# Reshaping a Minibinder Against a Helix-Turn-Helix Protein

The target is a DNA-binding helix-turn-helix protein from Pseudoflavonifractor.

Target sequence: MREQDYRNIGVRIHNLRKLRGLSQAALAERAELSTPYISHIERGMKLLSLPALLRIAEALDIPPGTLLNDPNTPGNSHLEFAFLLDACSPVERQVIYDLVLAAKESMVRHFKIS

Starting minibinder sequence: SFFDDIAEAVENILENKDLTPRQRRALERFLEMIREAAEEAEERAEEGLSEEEEAEIALATFPRLFSRLLRMLFSN

Structure prediction before any mutation:
Amino acid sequence: MREQDYRNIGVRIHNLRKLRGLSQAALAERAELSTPYISHIERGMKLLSLPALLRIAEALDIPPGTLLNDPNTPGNSHLEFAFLLDACSPVERQVIYDLVLAAKESMVRHFKIS
Amino acid sequence: SFFDDIAEAVENILENKDLTPRQRRALERFLEMIREAAEEAEERAEEGLSEEEEAEIALATFPRLFSRLLRMLFSN
């Protein structure tokens, strides 16, 4: 696994932990890992072992594949976006929808993009 | 303009949605960035930039600003 891949997984763990409202210490407790270990993983400073991956995914209440999937991989981008939206409040989802729709309509109006 | 349309949409959200203080601050910061982009687009139009060139700039700019909004909404 390349160094960039480790940093990407760490960023996903960080973002998902924040969405769950968990501190690093709380995630570490749930995953039965140390807080320094979680911190190093999130910063991309340590290799994520398979057992640790499974514990973290369970602690975050997500499928382990969510941590492994590259957002740029064809066929998985919609699943990752849908998972992000499921973590949003109803108001946040509506805000995102309204802005995306406004942008699409404005692009068609001003830029001749269908 | 494109960015003026986006600013209007953000303003409507700020007026009509029941937002937490965190959500409101994120959208207000986003609105500031969108208004700056709108001013820059007006300056480019005054300097003679074509519609096609403006479209390329806007399509590169908006996703970066939208990504910053998403990070502000989901960052604790």

The structures and binding effects described here were all computed, and however plausible they look, none was measured.

## Helix 1 at Ala103, helix 3 at Phe111

The first variant combined Ile6Val with Glu51Leu. Ile6, in the binder's helix 1, sat against the target's Ala103. Glu51, near the start of the binder's helix 3, only grazed the target's Lys112. The pair was predicted to bind about as tightly as the starting design, which therefore remained the working design. Val6 lost its lasting contact with the target, while Leu51 settled against the target's Phe111, joined there by the binder's Glu54. A small nonpolar loss at one end may have offset a nonpolar gain at the other.

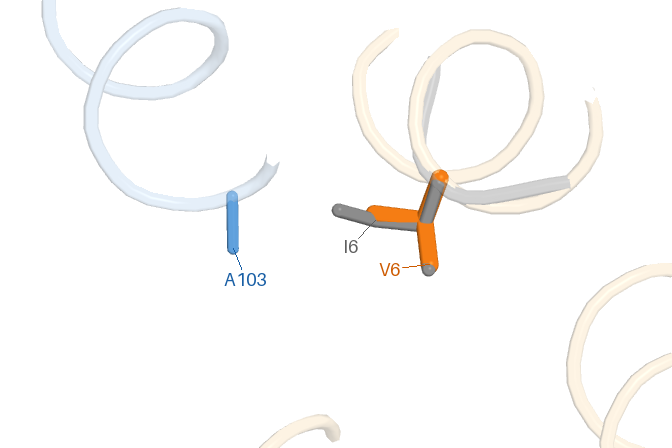
Close-up of Ile6Val, with the old side chain gray, the new one orange and the target's Ala103 blue; the old binder is laid onto the new pose. Throughout, dashed lines are the polar contacts of just the one model drawn; the description keeps to bonds found in a majority of the models.

## The far end of helix 3

Phe74Val was made alone. Phe74, near the binder's C-terminus, lay against the target's Leu84 and Cys88. This variant was predicted to bind more tightly, and the swap was carried forward into the working design. Val74 rested on the target's Leu50 instead. The contact list does not explain the gain, since it grew no longer; perhaps a smaller nonpolar side chain simply suited this spot better than a bulky ring.

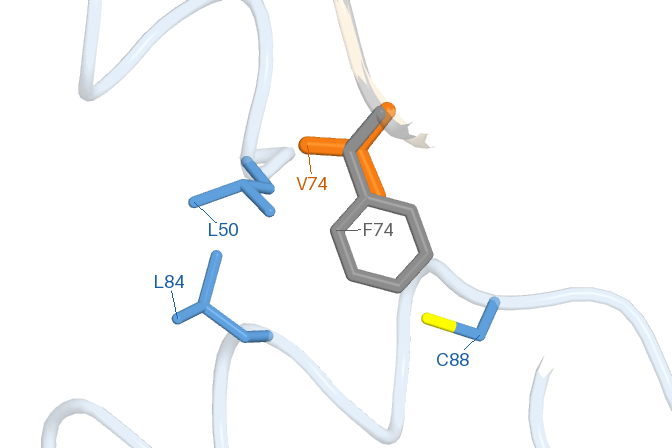
Close-up of Phe74Val with the target's Leu50, Leu84 and Cys88, the old binder laid onto the new pose.

The next variant carried four swaps: Ile6Val, Leu69Ile, Leu73Val and Asn76Ser. Ile6 still touched the target's Ala103. In helix 3, Leu69 brushed the target's Leu99 and Leu73 brushed its Glu92, while Asn76, at the chain's end, had no lasting contact. Predicted binding was far weaker, so the working design stood. The model gave no reliable placement for the altered binder, which leaves the contacts unable to explain the drop or to single out one swap.

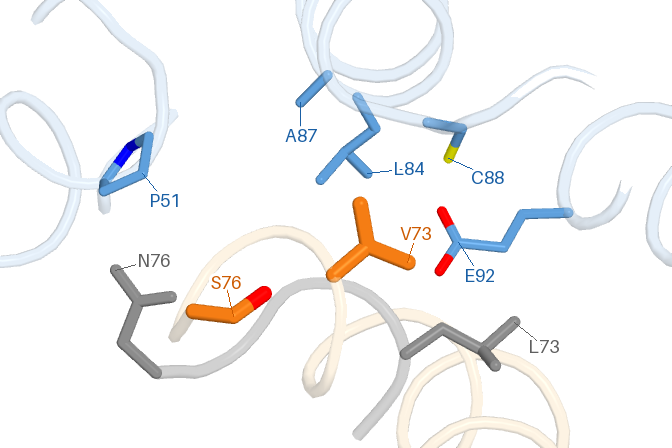
Close-up of Leu73Val and Asn76Ser with the target's Pro51, Leu84, Ala87, Cys88 and Glu92, the variant laid onto the earlier design's pose.

## Helix 1 beside Arg109, and the loop after it

Asp5Gln and Ala9Trp were tried together in helix 1. Asp5 hydrogen-bonded to the target's Ser106 and His110, lay against Ser106, and formed a salt bridge with Arg109. Ala9 lightly touched the target's Leu99 and Ala102. The double variant was predicted to bind far more weakly and was set aside. Its pose was too uncertain to read contacts from. Still, neutral Gln cannot form the salt bridge that Asp made, and Trp is much larger than Ala; either change, or both, could have contributed.

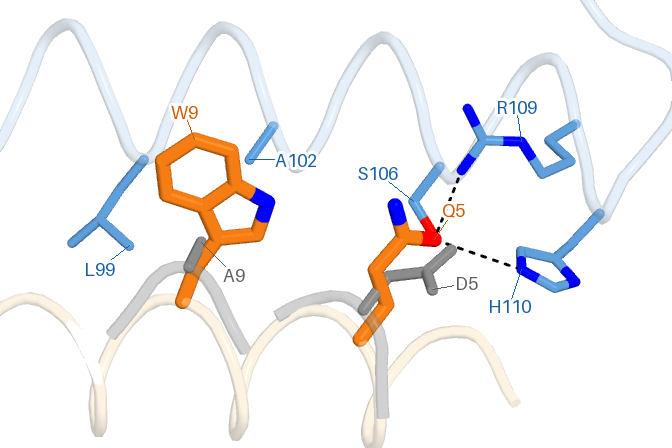
Close-up of Asp5Gln and Ala9Trp with the target's Leu99, Ala102, Ser106, Arg109 and His110.

Lys17Tyr changed the loop between the binder's helices 1 and 2, where Lys17 made a salt bridge with the target's Asp98. No real change in binding was predicted, and Lys17 stayed in the working design. Tyr17 lay against the target's Gln94 and Val95 and hydrogen-bonded to Asp98. Elsewhere, the binder's Leu73 now met Glu92 and its Val74 met Ala87. The broader contact and the hydrogen bond may have made up for the lost charge pairing.

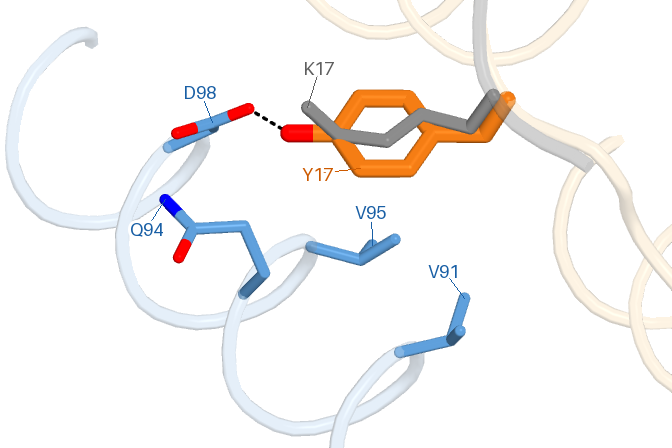
Close-up of Lys17Tyr with the target's Val91, Gln94, Val95 and Asp98.

## Helix 3, from Phe111 to Phe81

Glu51Ile and Ser67Leu both altered helix 3, at positions that had no lasting contact with the target. Together they were predicted to bind more tightly, and both joined the working design. Ile51 now sat against the target's Phe111, as did the binder's Glu54, and Leu67 sat against the target's Phe81. Nearby, Leu70 also reached Phe81, and Arg71 formed a salt bridge with the target's Glu80, though Val74 let go of Leu50. Nonpolar side chains probably suited these aromatic neighbors better than polar ones, but the pair does not show how much each swap gave.

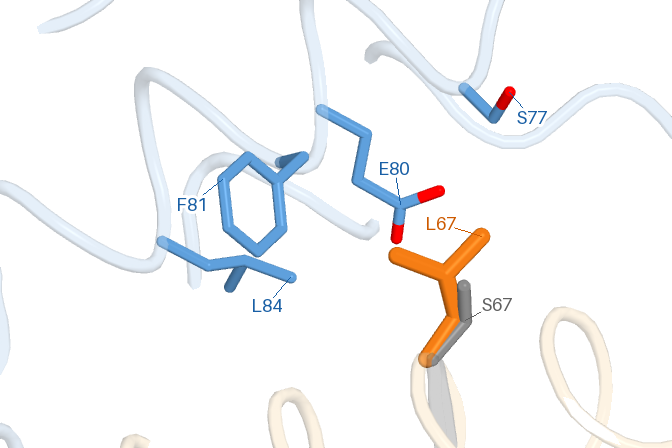
Close-up of Ser67Leu with the target's Ser77, Glu80, Phe81 and Leu84, the old binder laid onto the new pose.

## Helix 1 along Leu99

Val10Arg was a single swap in the middle of helix 1, where Val10 just touched the target's Leu99. Predicted binding fell sharply, and Val10 was kept. Arg10 found no lasting contact. The binder's Ile13 now met Asp98, and its Leu69 and Leu73 met Ile96, yet these additions did not rescue the prediction. A long, charged side chain was likely a poor match for the nonpolar surroundings of Leu99.

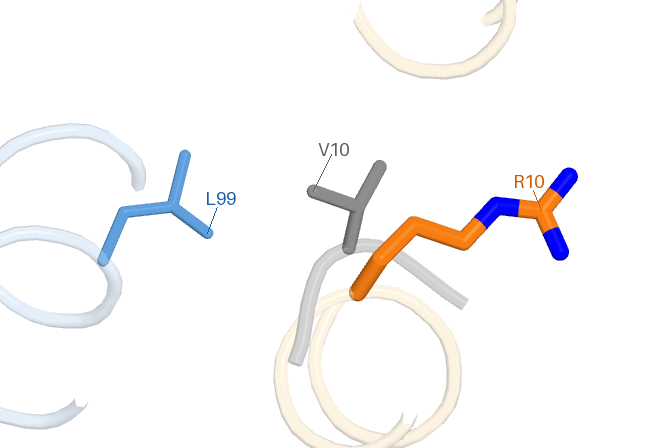
Close-up of Val10Arg with the target's Leu99.

Ser1Gln and Ile6Lys came next, both near the binder's N-terminus. Ser1 skimmed the target's Ser106 and His110, and Ile6 lay against Ala103. This variant, too, was predicted to bind far more weakly, leaving the working design unchanged. No dependable pose emerged. Placing a charge where Ile6 had met a small nonpolar residue may have hurt, although Ser1Gln could also have played a part.

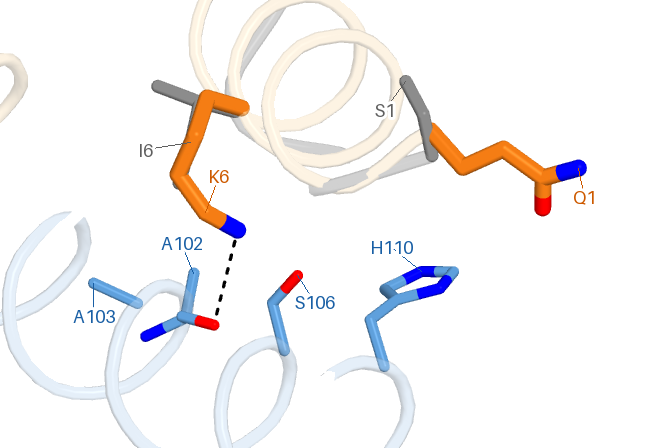
Close-up of Ile6Lys and Ser1Gln with the target's Ala102, Ala103, Ser106 and His110.

Another variant joined Ala9Leu, Asp18Tyr, Ala58His and Leu59Thr. Ala9 had slight contact with the target's Leu99 and Ala102, and Asp18, in the loop, with its Val91. In helix 3, Ala58 sat against Phe111 and Leu59 against Met107. The prediction was for much weaker binding, and none of the four was kept. Leu9 gained firmer contact with Leu99 and Asp98, while the other three new residues held roughly the contacts of the old. The binder's Ile6 also met Ala102, and its Phe30 met Leu99. Against that, Ile13 lost Leu99, Leu27 lost Val95, and Lys17 lost its salt bridge with Asp98. Those losses fit the result, but cannot be assigned to any one swap.

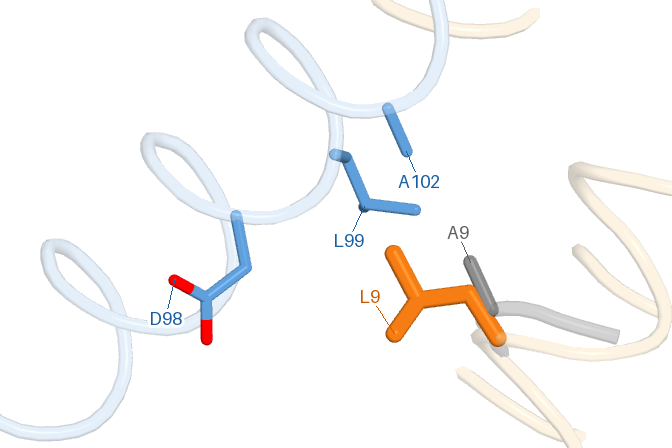
Close-up of Ala9Leu with the target's Asp98, Leu99 and Ala102.

## Phe111, Phe81 and the neighboring helices

Ala58Tyr was paired with Leu67Val in helix 3. Ala58 touched the target's Phe111, and Leu67 touched Phe81. The pair was predicted to bind more weakly, so the working design kept Ala58 and Leu67. Tyr58 still met Phe111, but Glu54 no longer did, and Val67 merely skimmed Glu80 and Leu84. The shorter Val, having lost Phe81, may account for part of the decline; Tyr58 was not tested separately.

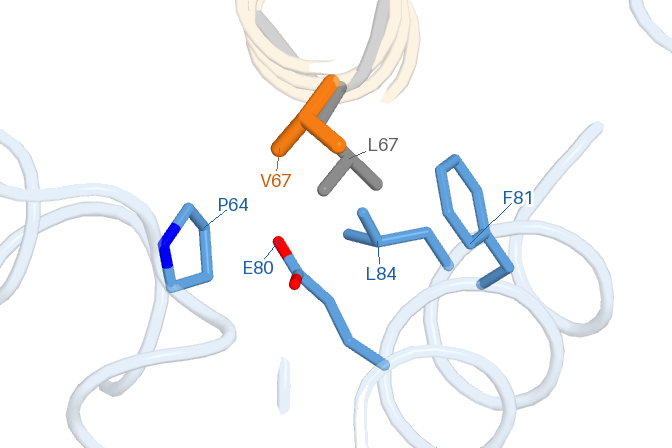
Close-up of Leu67Val with the target's Pro64, Glu80, Phe81 and Leu84, the old binder laid onto the new pose.

Val10Glu and Arg22Lys changed helices 1 and 2. Val10 had its faint contact with the target's Leu99, and Arg22 made a salt bridge with Glu92. Weaker binding was predicted, and neither swap was adopted. Glu10 touched Leu99 as faintly as Val10 had, whereas Lys22 had no lasting contact despite keeping the positive charge. The binder's Ile6 gained Ala102 and its Phe30 gained Leu99. The lost salt bridge and the new charge near Leu99 are both plausible causes.

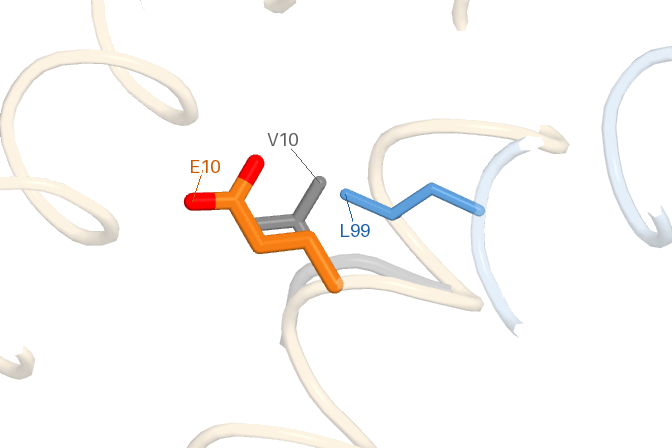
Close-up of Val10Glu with the target's Leu99.

Leu70Met stood alone. Leu70, in helix 3, lay against the target's Phe81, Leu84 and Ile96. The prediction was essentially level, and Leu70 remained. Met70 kept all three contacts and added Leu85, while the binder's Val74 exchanged Leu84 for Cys88. Both side chains are nonpolar and similar in size, which probably explains the small effect.

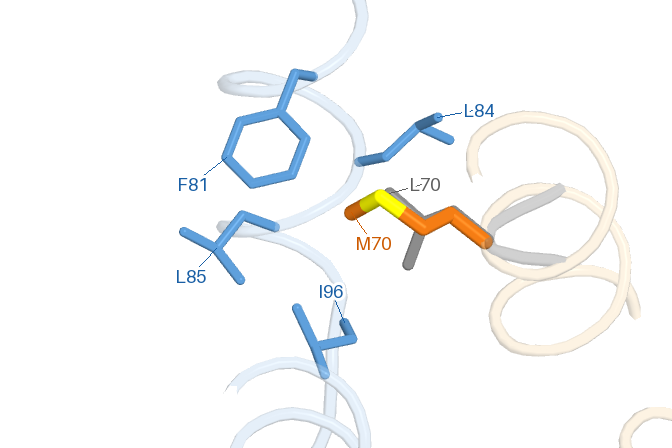
Close-up of Leu70Met with the target's Phe81, Leu84, Leu85 and Ile96, the old binder laid onto the new pose.

Ala58Met was also a single swap, at the residue resting on the target's Phe111. It too was predicted to make no clear difference, and Ala58 was retained. Met58 reached both Phe111 and Met107, but the neighboring Leu59 lost Met107. One nonpolar contact seems to have replaced another.

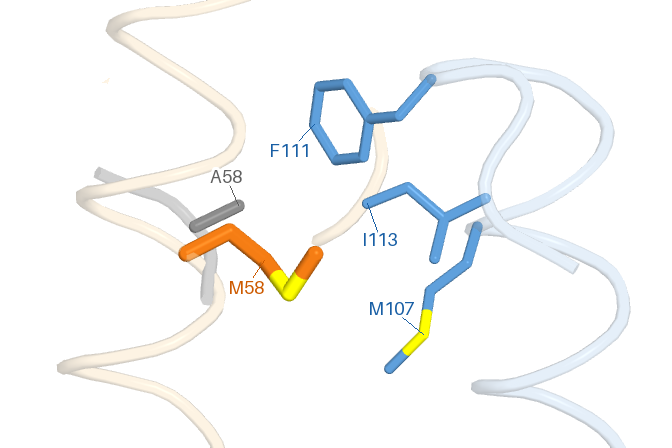
Close-up of Ala58Met with the target's Met107, Phe111 and Ile113.

## Across the three helices

Ala9Lys, Asn12Tyr, Phe66Leu and Leu70Met were combined. In helix 1, Ala9 barely met the target's Leu99 and Ala102, and Asn12 had no lasting contact. In helix 3, Phe66 touched Phe81, Ile96, Leu99 and Val100, while Leu70 touched Phe81, Leu84 and Ile96. The group was predicted to bind more tightly, and all four entered the working design. Lys9 now lay firmly against Leu99 and Ala102, and Tyr12 still touched nothing steadily. Leu66 kept only Ile96 and Leu99, and Met70 added Leu85. The binder's Ile6 gained Ala102, Phe62 gained Leu99 and Leu69 gained Ile96, though Val74 lost Leu84. Since Leu70Met alone had made little difference, the gain probably needed at least one of the other swaps.

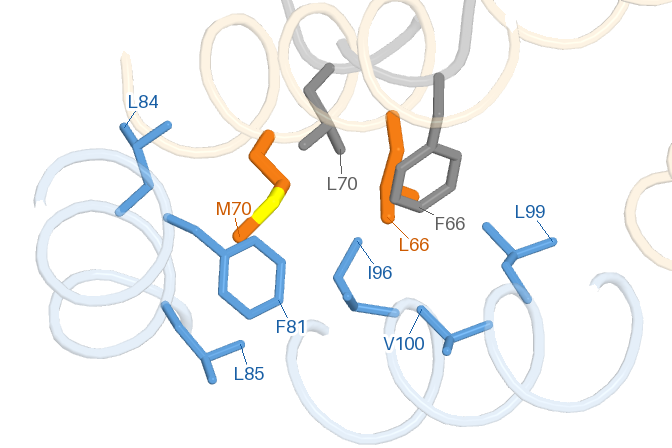
Close-up of Leu70Met and Phe66Leu with the target's Phe81, Leu84, Leu85, Ile96, Leu99 and Val100.

Ile13Lys, Asp18Thr, Glu54Val and Val74Phe formed another group. Ile13 lay against the target's Val95 and Leu99, Asp18 grazed Val91, Glu54 met Phe111, and Val74 met Ala87 and Cys88. Predicted binding weakened, and the working design was unchanged. Lys13 gained a salt bridge with Asp98 but lost Leu99; Thr18 had no lasting contact; Val54 stayed on Phe111; and Phe74 met Phe83, Leu84 and Ala87. The binder's Leu27 lost Val95, and its Arg71 lost Leu84. A charged residue in place of nonpolar Ile13 may have cost more than its salt bridge returned, but the four swaps were not separated.

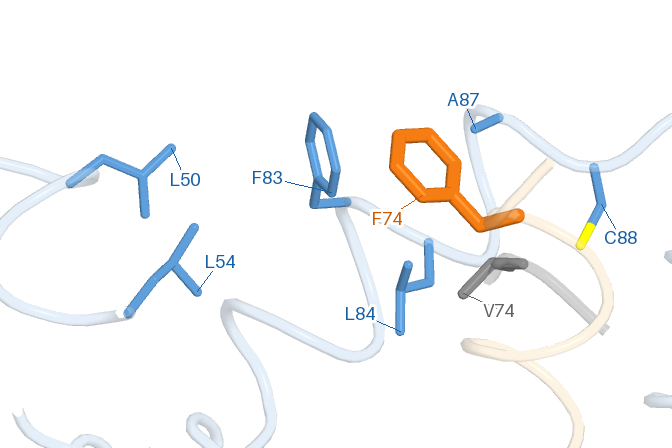
Close-up of Val74Phe with the target's Leu50, Leu54, Phe83, Leu84, Ala87 and Cys88.

Glu42Ala changed a helix 2 residue with no lasting target contact. Predicted binding stayed about the same, and Glu42 was kept. Ala42 likewise touched nothing steadily, and the only listed difference was that the binder's Arg71 lost Leu84. A position away from the interface would be expected to matter little.

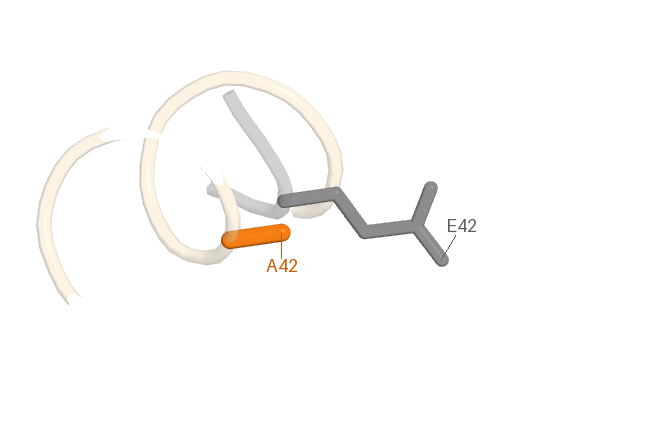
Close-up of Glu42Ala, with no target residue close enough to be drawn.

## What this target wants from a binder

The best design overall was the working design carrying Ala9Lys, Asn12Tyr, Glu51Ile, Phe66Leu, Ser67Leu, Leu70Met and Phe74Val. It was predicted to bind far more tightly than the starting design.

Best design sequence: SFFDDIAEKVEYILENKDLTPRQRRALERFLEMIREAAEEAEERAEEGLSIEEEAEIALATFPRLLLRLMRMLVSN

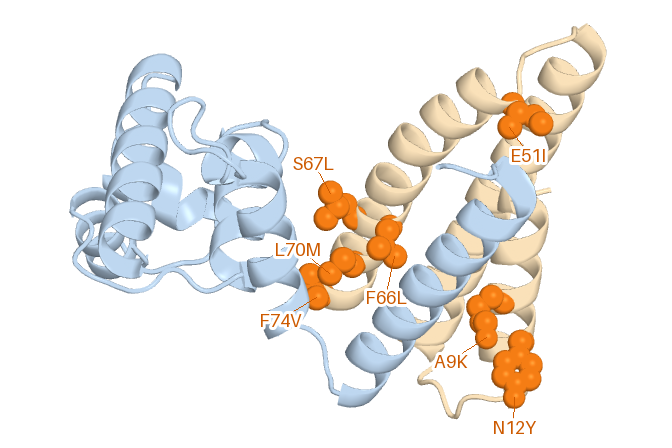
The whole complex, with the target pale blue, the binder pale orange and the side chains that differ from the start shown as orange spheres.

The predictions favored a mostly nonpolar helix 3. Ile51 and Ala58 met the target's Phe111, Leu67 met Phe81, and Leu66 and Met70 covered the stretch around Ile96. Leu or Met served about equally at position 70, as did Ala or Met at 58. At 74, Val was favored over Phe when tested alone.

In helix 1, the predictions favored nonpolar residues at 6, 10 and 13, facing Ala103, Leu99 and Val95. Charge at position 10 is best avoided: Arg alone was predicted to be strongly harmful. The cases against Lys at 6 and 13 are less certain, because other swaps came with them. Position 9 favored Lys over the larger Trp or Leu, though only within groups.

Charge and polarity had their place at the edges. Asp5 faced Ser106, Arg109 and His110, and is worth keeping, although its replacement was tested only alongside Ala9Trp. Position 17 accepted Lys or Tyr opposite Asp98.